# Varying an antibody Fv against an Enterobacterales excisionase

Target sequence: MINLDCIPISAYCQYTGESVEAINKRLQRQFWIEGVHVLKVNGAKERWIDLVEVSKWARRNKMNLSSLGG

Starting Fv: VH: QVQLQESGPGLVKPSQTLSLTCSFSGFSLSTPISGVGWIRQPSGKGLEWLAHIWSDDEKYYNPSLKSRLTISKDTSKNQVSLKITSVTAADTAVYFCAHLLIVLLAFRYWGQGTLVTVSS VL: DIQMTQSTSSLSASVGDRVTITCRASQSINGIFNWYQQKPGKAVKLLIYYADDLLSGVPSRFSGSGSGTDYTLTISSLQQEDFATYFCQQDTYNLPTFGQGTKLEIK

A model of the two together, with the target as the first chain:
């Protein structure tokens, strides 16, 4: 199985060391968005992580001070 | 299974260039979510971030030391190197390398550190 | 640069105590805020990232809180293995800075 853009949340947690609890909190705070960073996939028993969207989100946090608006 | 190990000269004379190598396993800098950073700790003191490099070759340096620092990677060897020019006694410290994960924006795994002493 | 200040350099406590360690940023930060534990002769451990996300495998007695400039690490019931030095760290804009550390000692 090729997981180029999305992986199951369990695989993501194993790779990163994040807990599912941490991801749920990030969604509650709207730092990550359901349907964008975390996906429910038809026929899947667990949620998936969109690595492209997560990487985009993290790259925005690498921006310098001059783009502080957020 | 992520492991990082620092290697360095142990003893360096003032004014010389300090060269450090981080060898790691359990991750690769060929994937877009990883980086490696260098942090040092003088005896009995706090942690000081020095530099880090991301998988896409973006590099960041501590502004107070930037003119003396060079970070580079060798993705095929799973190595990251740091050079510090014109060392003085103030550069005596334990030097750590650490795995930086972009999605955490944190140093997830650390090496044990290597002591470098700058002395005549 | 954003300076991180841990106002208490050393803190004495007993097993079973509730302990709070504080850290203050010189300016407001966007929640990219981490806590690390260091014991002599051991690799530094990440405990908490994004201010209050507990890393998998870290005991639930550890918690983080805070926003803006003021952040705290809390250990709800101190255990023998928790005696260590604790560092805060921010990483706003790829320019990480650490606090100077708070050493937690047995009373």
């Amino acid at each position: 199985m090729i997981n180029l853009d999305c992986i199951p949340i369990s695989a993501y947690c194993q790779y990163t060391g994040e807990s599912v609890e941490a991801i749920n909190k990030r969604l509650q705070r709207q730092f990550w968005i359901e349907g964008v960073h975390v996906l429910k996939v038809n026929g899947a028993k667990e949620r998936w992580i969109d690595l492209v969207e997560v990487s985009k989100w993290a790259r925005r946090n690498k921006m310098n001070l001059s783009s502080l608006g957020g | 299974q992520v492991q990082l190990q620092e290697s360095g000269p142990g003893l360096v004379k003032p004014s010389q260039t300090l060269s450090l190598t981080c060898s790691f396993s359990g991750f690769s800098l060929s994937t877009p979510i990883s980086g490696v950073g260098w942090i040092r700790q003088p005896s009995g003191k706090g942690l000081e971030w020095l530099a880090h490099i991301w998988s896409d070759d973006e590099k960041y340096y501590n502004p107070s030391l930037k003119s003396r620092l060079t970070i580079s990677k060798d993705t095929s060897k799973n190595q990251v190197s740091l050079k510090i020019t014109s060392v003085t006694a103030a550069d005596t410290a334990v030097y750590f390398c650490a795995h930086l994960l972009i999605v955490l924006l944190a140093f997830r795994y650390w090496g044990q550190g290597t002591l470098v002493t700058v002395s005549s | 640069d954003i300076q991180m200040t841990q106002s208490t350099s050393s803190l004495s406590a007993s097993v079973g105590d509730r302990v709070t360690i504080t850290c203050r940023a010189s300016q407001s930060i966007n929640g990219i805020f981490n806590w690390y534990q260091q014991k002599p002769g051991k690799a530094v451990k990440l405990l908490i990232y994004y201010a209050d996300d507990l890393l998998s495998g870290v005991p639930s007695r550890f918690s983080g809180s805070g926003s803006g400039t003021d952040y705290t690490l809390t250990i709800s019931s101190l255990q023998q293995e928790d005696f260590a030095t604790y560092f805060c760290q921010q990483d706003t804009y790829n320019l990480p800075t650490f606090g100077q550390g708070t050493k937690l000692e047995i009373k």

The target is an excisionase from Enterobacterales, and the site is largely helical. It includes a hydrophobic patch around Y12, Y15 and V54, a loop bearing G17 and E18, and two basic areas, K25/R26/R29 and R59/K62. Numbering runs sequentially along each chain and follows no antibody scheme.

All structures and outcomes here are predictions, with no binding measurements behind them. Each round changes the best design so far, called the reference, and is compared with it.

## Round 1: light-chain Y49Q

Y49Q is predicted to destabilize the complex and is dropped. This framework tyrosine lies against target E18 and hydrogen-bonds to it. Glutamine may lack the reach and surface to do both, but the variant cannot be placed reliably on the target.

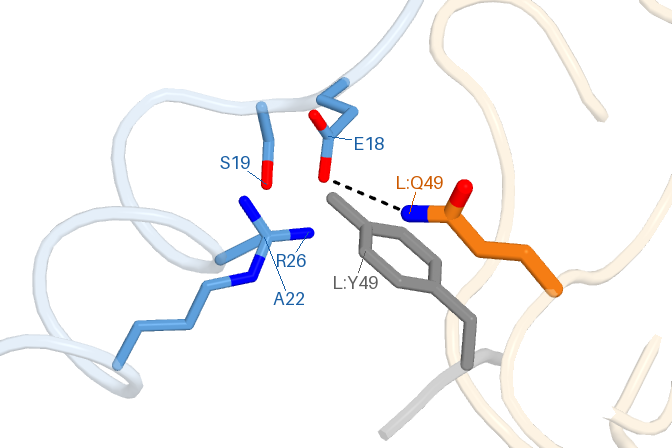
Light-chain Y49Q is shown near target E18, A22 and R26, with the old side chain gray, the new one orange and target residues blue. Here and below, any dashes link polar atoms that lie close in one sampled model; the description keeps to bonds found in a majority of the models.

## Round 2: heavy-chain E58D

E58D is predicted to be tolerated, and the reference stays. The shorter CDR-H2 acid loses its salt bridge to target K62, while heavy-chain P32 gains contact with target L51 and V52. The bridge may be dispensable, or its loss offset.

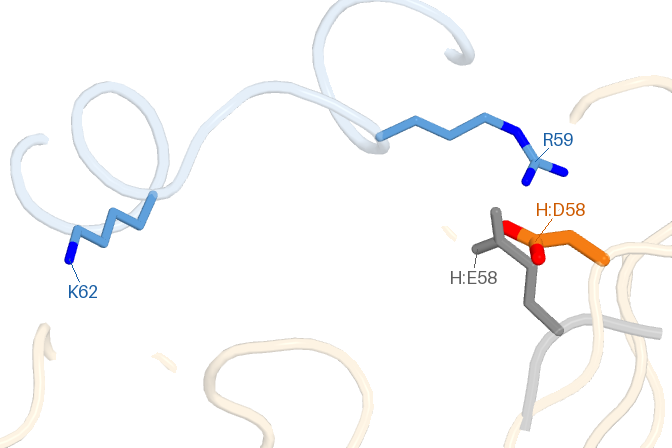
Heavy-chain E58D is shown with target R59 and K62.

## Round 3: heavy-chain I33Q and light-chain Q27N/Y93F

Together, I33Q and Q27N/Y93F leave predicted affinity about level and are not kept. In CDR-H1, glutamine only grazes target Y15, where isoleucine rests against it. In CDR-L3, phenylalanine gives up tyrosine's contacts with target N64 and L65. Light-chain position 27 has no lasting contact either way.

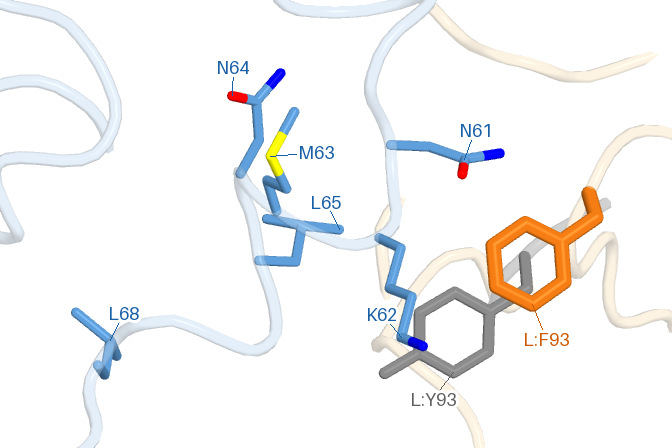
Light-chain Y93F appears beside target N61 through L65.

## Round 4: heavy-chain R108F

R108F comes out even in the prediction, so arginine stays. Phenylalanine in CDR-H3 settles against target T16 and G17, which arginine only brushes. Losses elsewhere, including the bridge from heavy-chain E58 to target K62, may cancel that gain.

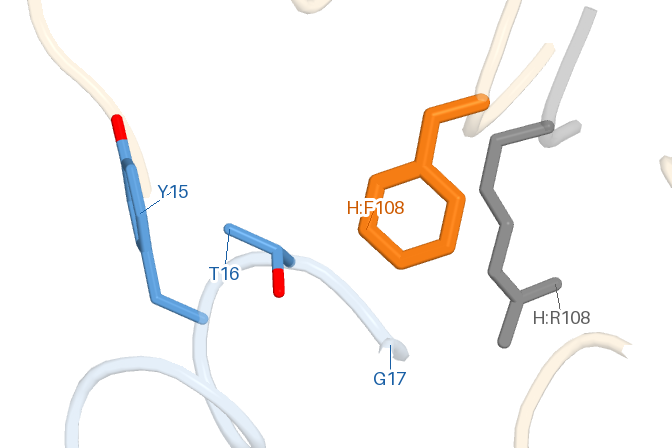
Heavy-chain R108F is drawn with target Y15, T16 and G17.

## Round 5: light-chain Y93V

Y93V is predicted to be tolerated, without displacing the reference. Valine loses the ring's contacts with target N64 and L65, while CDR-H1 gains some with target Y15, L51 and V52. As in round 3, this tyrosine seems replaceable.

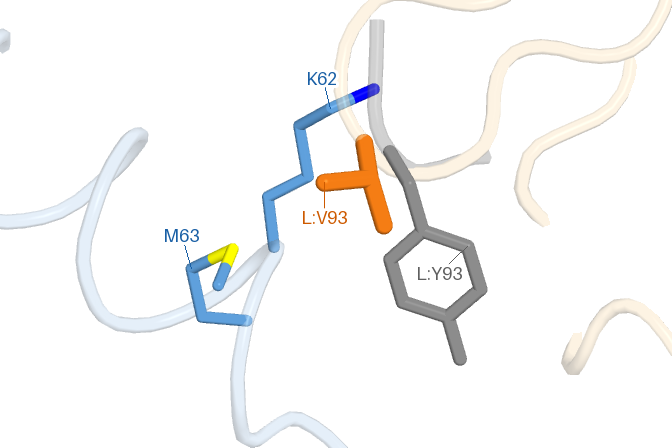
Light-chain Y93V is shown near target K62 and M63, with the old binder laid onto the new pose.

## Round 6: light-chain D52E/D53Y/L55Y

Predicted affinity decreases with D52E/D53Y/L55Y, and the set is dropped. In the reference CDR-L2, D52 and D53 form salt bridges with target R29 and R26, and L55 lies against target G17. Removing a charge and adding two rings could spoil this fit, but the variant's pose is uncertain and no single change can be blamed.

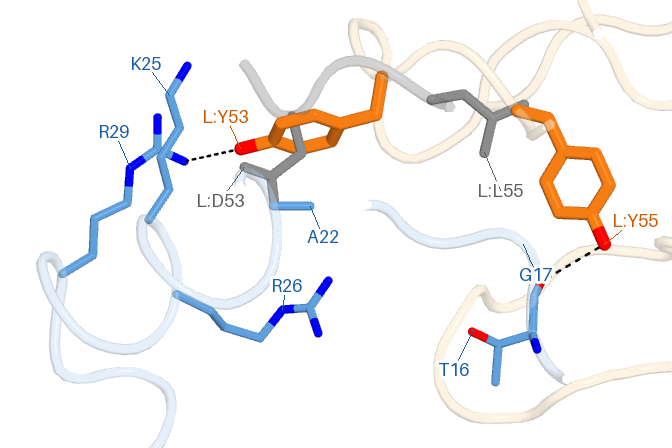
Light-chain D53Y/L55Y is shown with target G17, A22, K25, R26 and R29.

## Round 7: light-chain N30M/D53T/L55H

N30M/D53T/L55H comes out behind in the prediction, leaving the reference in place. N30 in CDR-L1 only skims target N61. Threonine removes the charge paired with target R26, and histidine puts a polar ring where leucine meets target G17. Without a reliable pose, the overlap with round 6 only suggests that CDR-L2 is sensitive.

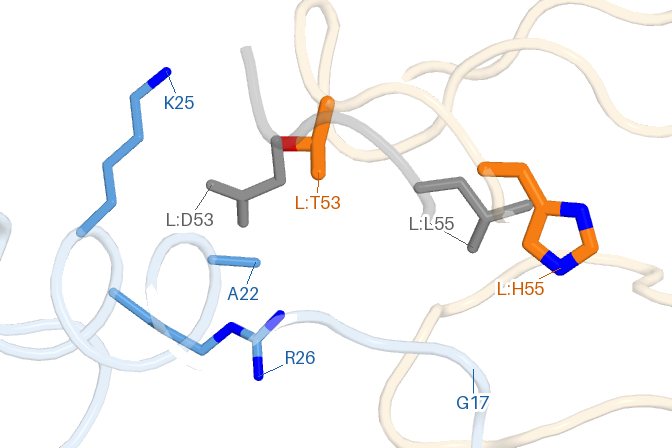
Light-chain D53T/L55H appears with target G17, A22, K25 and R26.

## Round 8: heavy-chain D56Q/L101R and light-chain N94D

Combining D56Q/L101R with N94D is predicted to be damaging, and none is kept. In the reference, heavy-chain D56 pairs with target R59, heavy-chain L101 brushes target T16, and light-chain N94 rests against target K62. All three changes alter charge, and with no dependable pose their effects cannot be untangled.

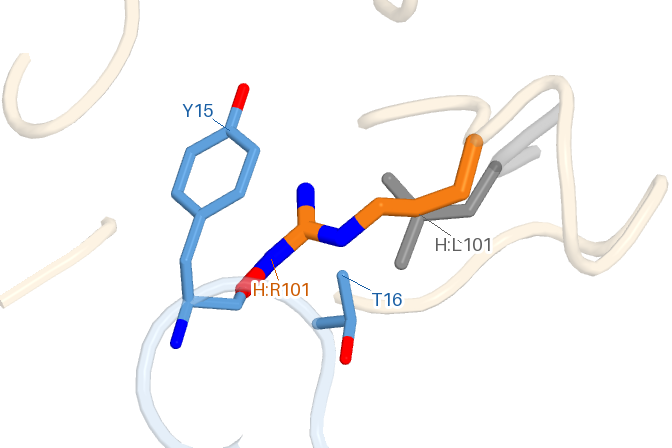
Heavy-chain L101R is drawn beside target Y15 and T16.

## Round 9: light-chain D53E

D53E is predicted to stabilize the complex and joins the reference. Aspartate touches target A22 and bridges to target R26, but sits close to the like charge of target E18. Glutamate, one carbon longer, pairs with target K25 instead, plausibly keeping an attraction while easing a repulsion.

Contacts shift elsewhere too. Heavy-chain P32 meets target D5, L51 and V52, while light-chain Y50 leaves target R26 and W57.

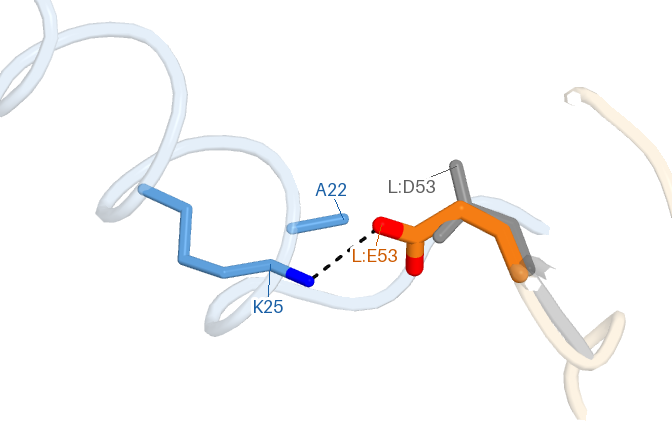
Light-chain D53E is shown with target A22 and K25, with the old binder laid onto the new pose.

## Round 10: heavy-chain L105I

With L105I, predicted affinity decreases, so leucine stays. Leucine in CDR-H3 only grazes target L65, whereas isoleucine presses against target K62. Despite other gains, light-chain S56 loses its hydrogen bond to the backbone of target G17. Branching nearer the backbone may nudge the Fv out of position.

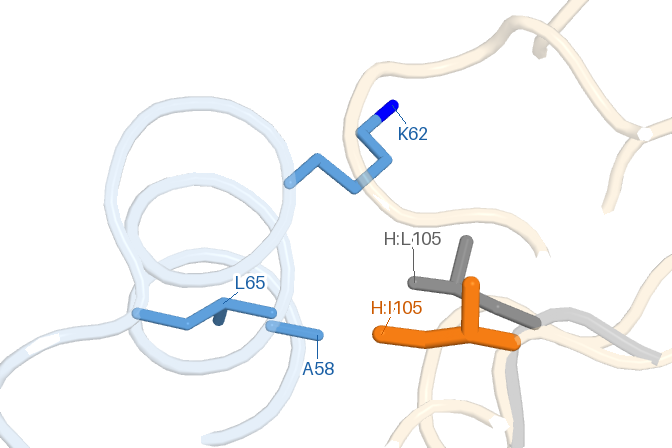
Heavy-chain L105I appears among target A58, K62 and L65.

## Round 11: light-chain Y49F

Y49F is predicted to be severely damaging and is discarded. The ring still lies against target E18, but the hydrogen bond goes with the hydroxyl. The bond from light-chain S56 to target G17 also disappears. Taken with Y49Q, this suggests that the position needs a donor held where tyrosine's ring puts it.

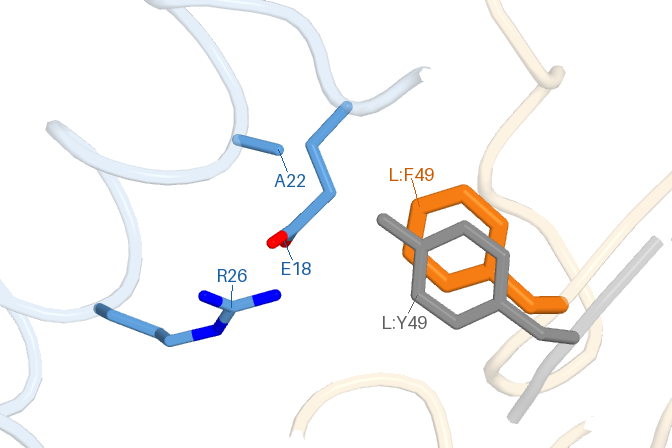
Light-chain Y49F is shown with target E18, A22 and R26.

## Round 12: heavy-chain L105S

L105S comes out far ahead in the prediction and is carried forward. Its own contacts explain little, as a faint touch on target L65 becomes one on target K62. Around it, however, heavy-chain I102 gains contact with target K62, heavy-chain V103 with target Y12, and light-chain Y50 with target W57. A small polar residue may let these neighbors settle in a way that neither leucine nor isoleucine allows.

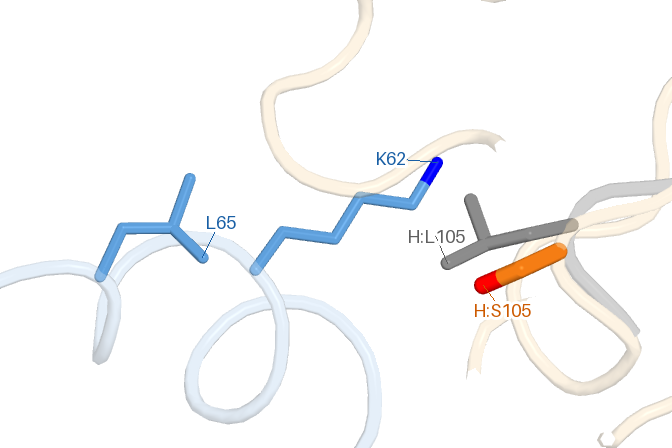
Heavy-chain L105S is drawn with target K62 and L65.

## Round 13: heavy-chain W54Q/D56N and light-chain T92Y

W54Q/D56N with T92Y is predicted to be advantageous, and all three enter the reference. In CDR-H2, glutamine hydrogen-bonds to target R59, which tryptophan only skims, while asparagine gives up aspartate's salt bridge to that arginine.

In CDR-L3, tyrosine replaces a scarcely engaged threonine, lying along target N61, K62 and M63 and forming a backbone-to-backbone hydrogen bond with the last. Elsewhere, heavy-chain R108 bonds to the backbone of target Q14 and Y15, while heavy-chain I102 loses contacts. The credit belongs to the set.

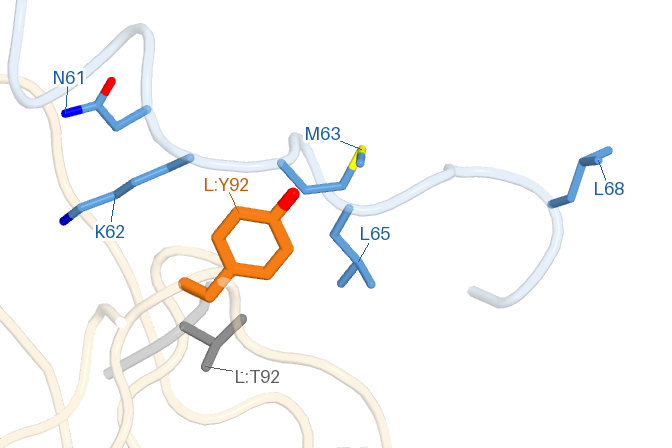
Light-chain T92Y appears beside target N61, K62, M63 and L65.

## Round 14: heavy-chain T31Y/I33F and light-chain E53F

T31Y/I33F plus E53F is predicted to destabilize the complex and is set aside. Heavy-chain Y31 keeps threonine's contact with target Y15, and heavy-chain F33 extends beyond target Y15 and L51 to Y12, V54 and S55. Light-chain F53 trades the salt bridge with target K25 for broader packing.

Meanwhile, heavy-chain F27 and P32 lose their hold on the hydrophobic patch. Crowding in CDR-H1, the lost charge, or both may outweigh the added surface.

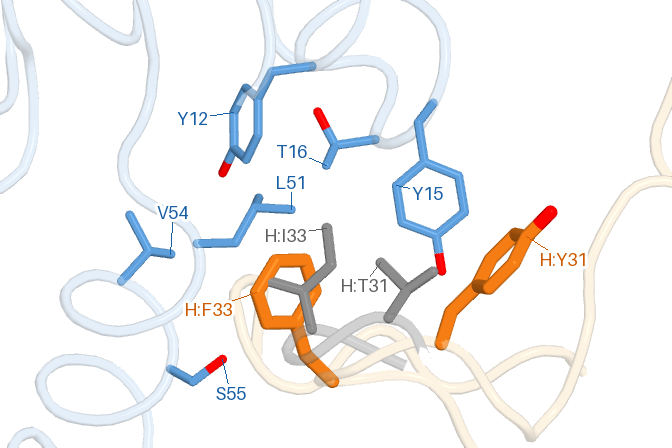
Heavy-chain T31Y/I33F is shown with target Y12, Y15, L51, V54 and S55.

## Round 15: light-chain Y92V

Y92V leaves predicted affinity about the same, and tyrosine stays. Valine gives up the packing along target N61 to M63 and the backbone bond, but light-chain Y93 gains a backbone bond to target K62, perhaps compensating. The ring therefore seems unnecessary for round 13's gain.

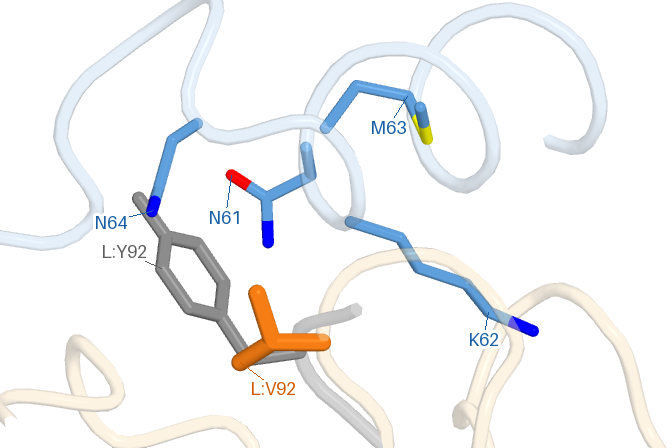
Light-chain Y92V is drawn with target N61 through N64.

## Round 16: heavy-chain I102V

I102V is predicted to be tolerated and is not adopted. Both CDR-H3 side chains rest against target R59, so the extra carbon appears to add little, even though light-chain Y92 loses contact with target N61.

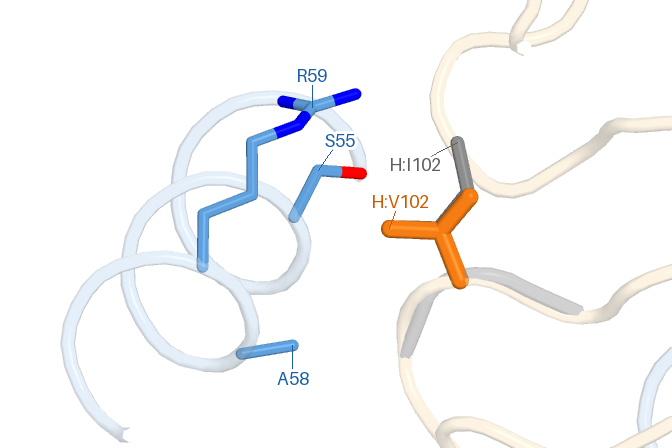
Heavy-chain I102V appears with target S55, A58 and R59.

## Heavy-chain W54Q/D56N/L105S with light-chain D53E/T92Y

The best design overall carries these changes and comes out far ahead of the start in the prediction, with a confidently modelled interface.

Final Fv: VH: QVQLQESGPGLVKPSQTLSLTCSFSGFSLSTPISGVGWIRQPSGKGLEWLAHIQSNDEKYYNPSLKSRLTISKDTSKNQVSLKITSVTAADTAVYFCAHLLIVLSAFRYWGQGTLVTVSS VL: DIQMTQSTSSLSASVGDRVTITCRASQSINGIFNWYQQKPGKAVKLLIYYADELLSGVPSRFSGSGSGTDYTLTISSLQQEDFATYFCQQDYYNLPTFGQGTKLEIK

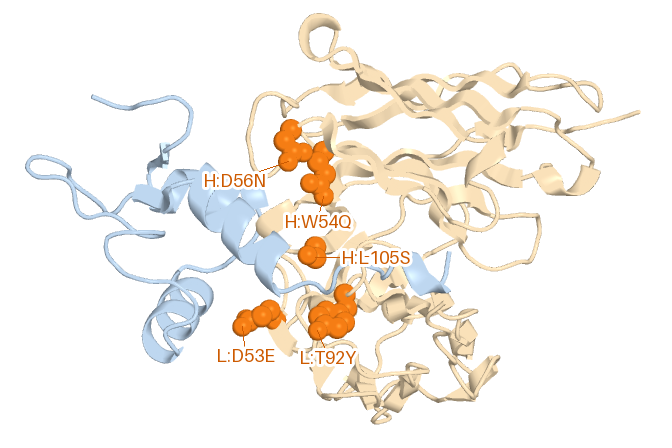
The final complex shows the target in pale blue, the binder in pale orange and side chains that differ from the start as orange spheres.

## What this target wants

On the light chain, the predictions favor tyrosine at 49, hydrogen-bonded to target E18, with L55 and the backbone of S56 against target G17. At 53 they favor glutamate, an acid long enough to pair with target K25.

On the heavy chain, they favor small, polar serine at 105, which hydrogen-bonds to target K62 in the final model. Nonpolar heavy-chain F27, P32, I33 and V103 cover the patch around target Y12, Y15 and L51. Amides at heavy-chain 54 and 56, near target R59, are supported only as part of a set. Heavy-chain 58 and 102 and light-chain 92 and 93 look more forgiving.

The predictions argue against removing the light-chain Y49 hydroxyl, placing leucine or isoleucine at heavy-chain 105, and using combinations that strip the acid from light-chain 53. Larger aromatic side chains can touch more of this target without raising predicted affinity.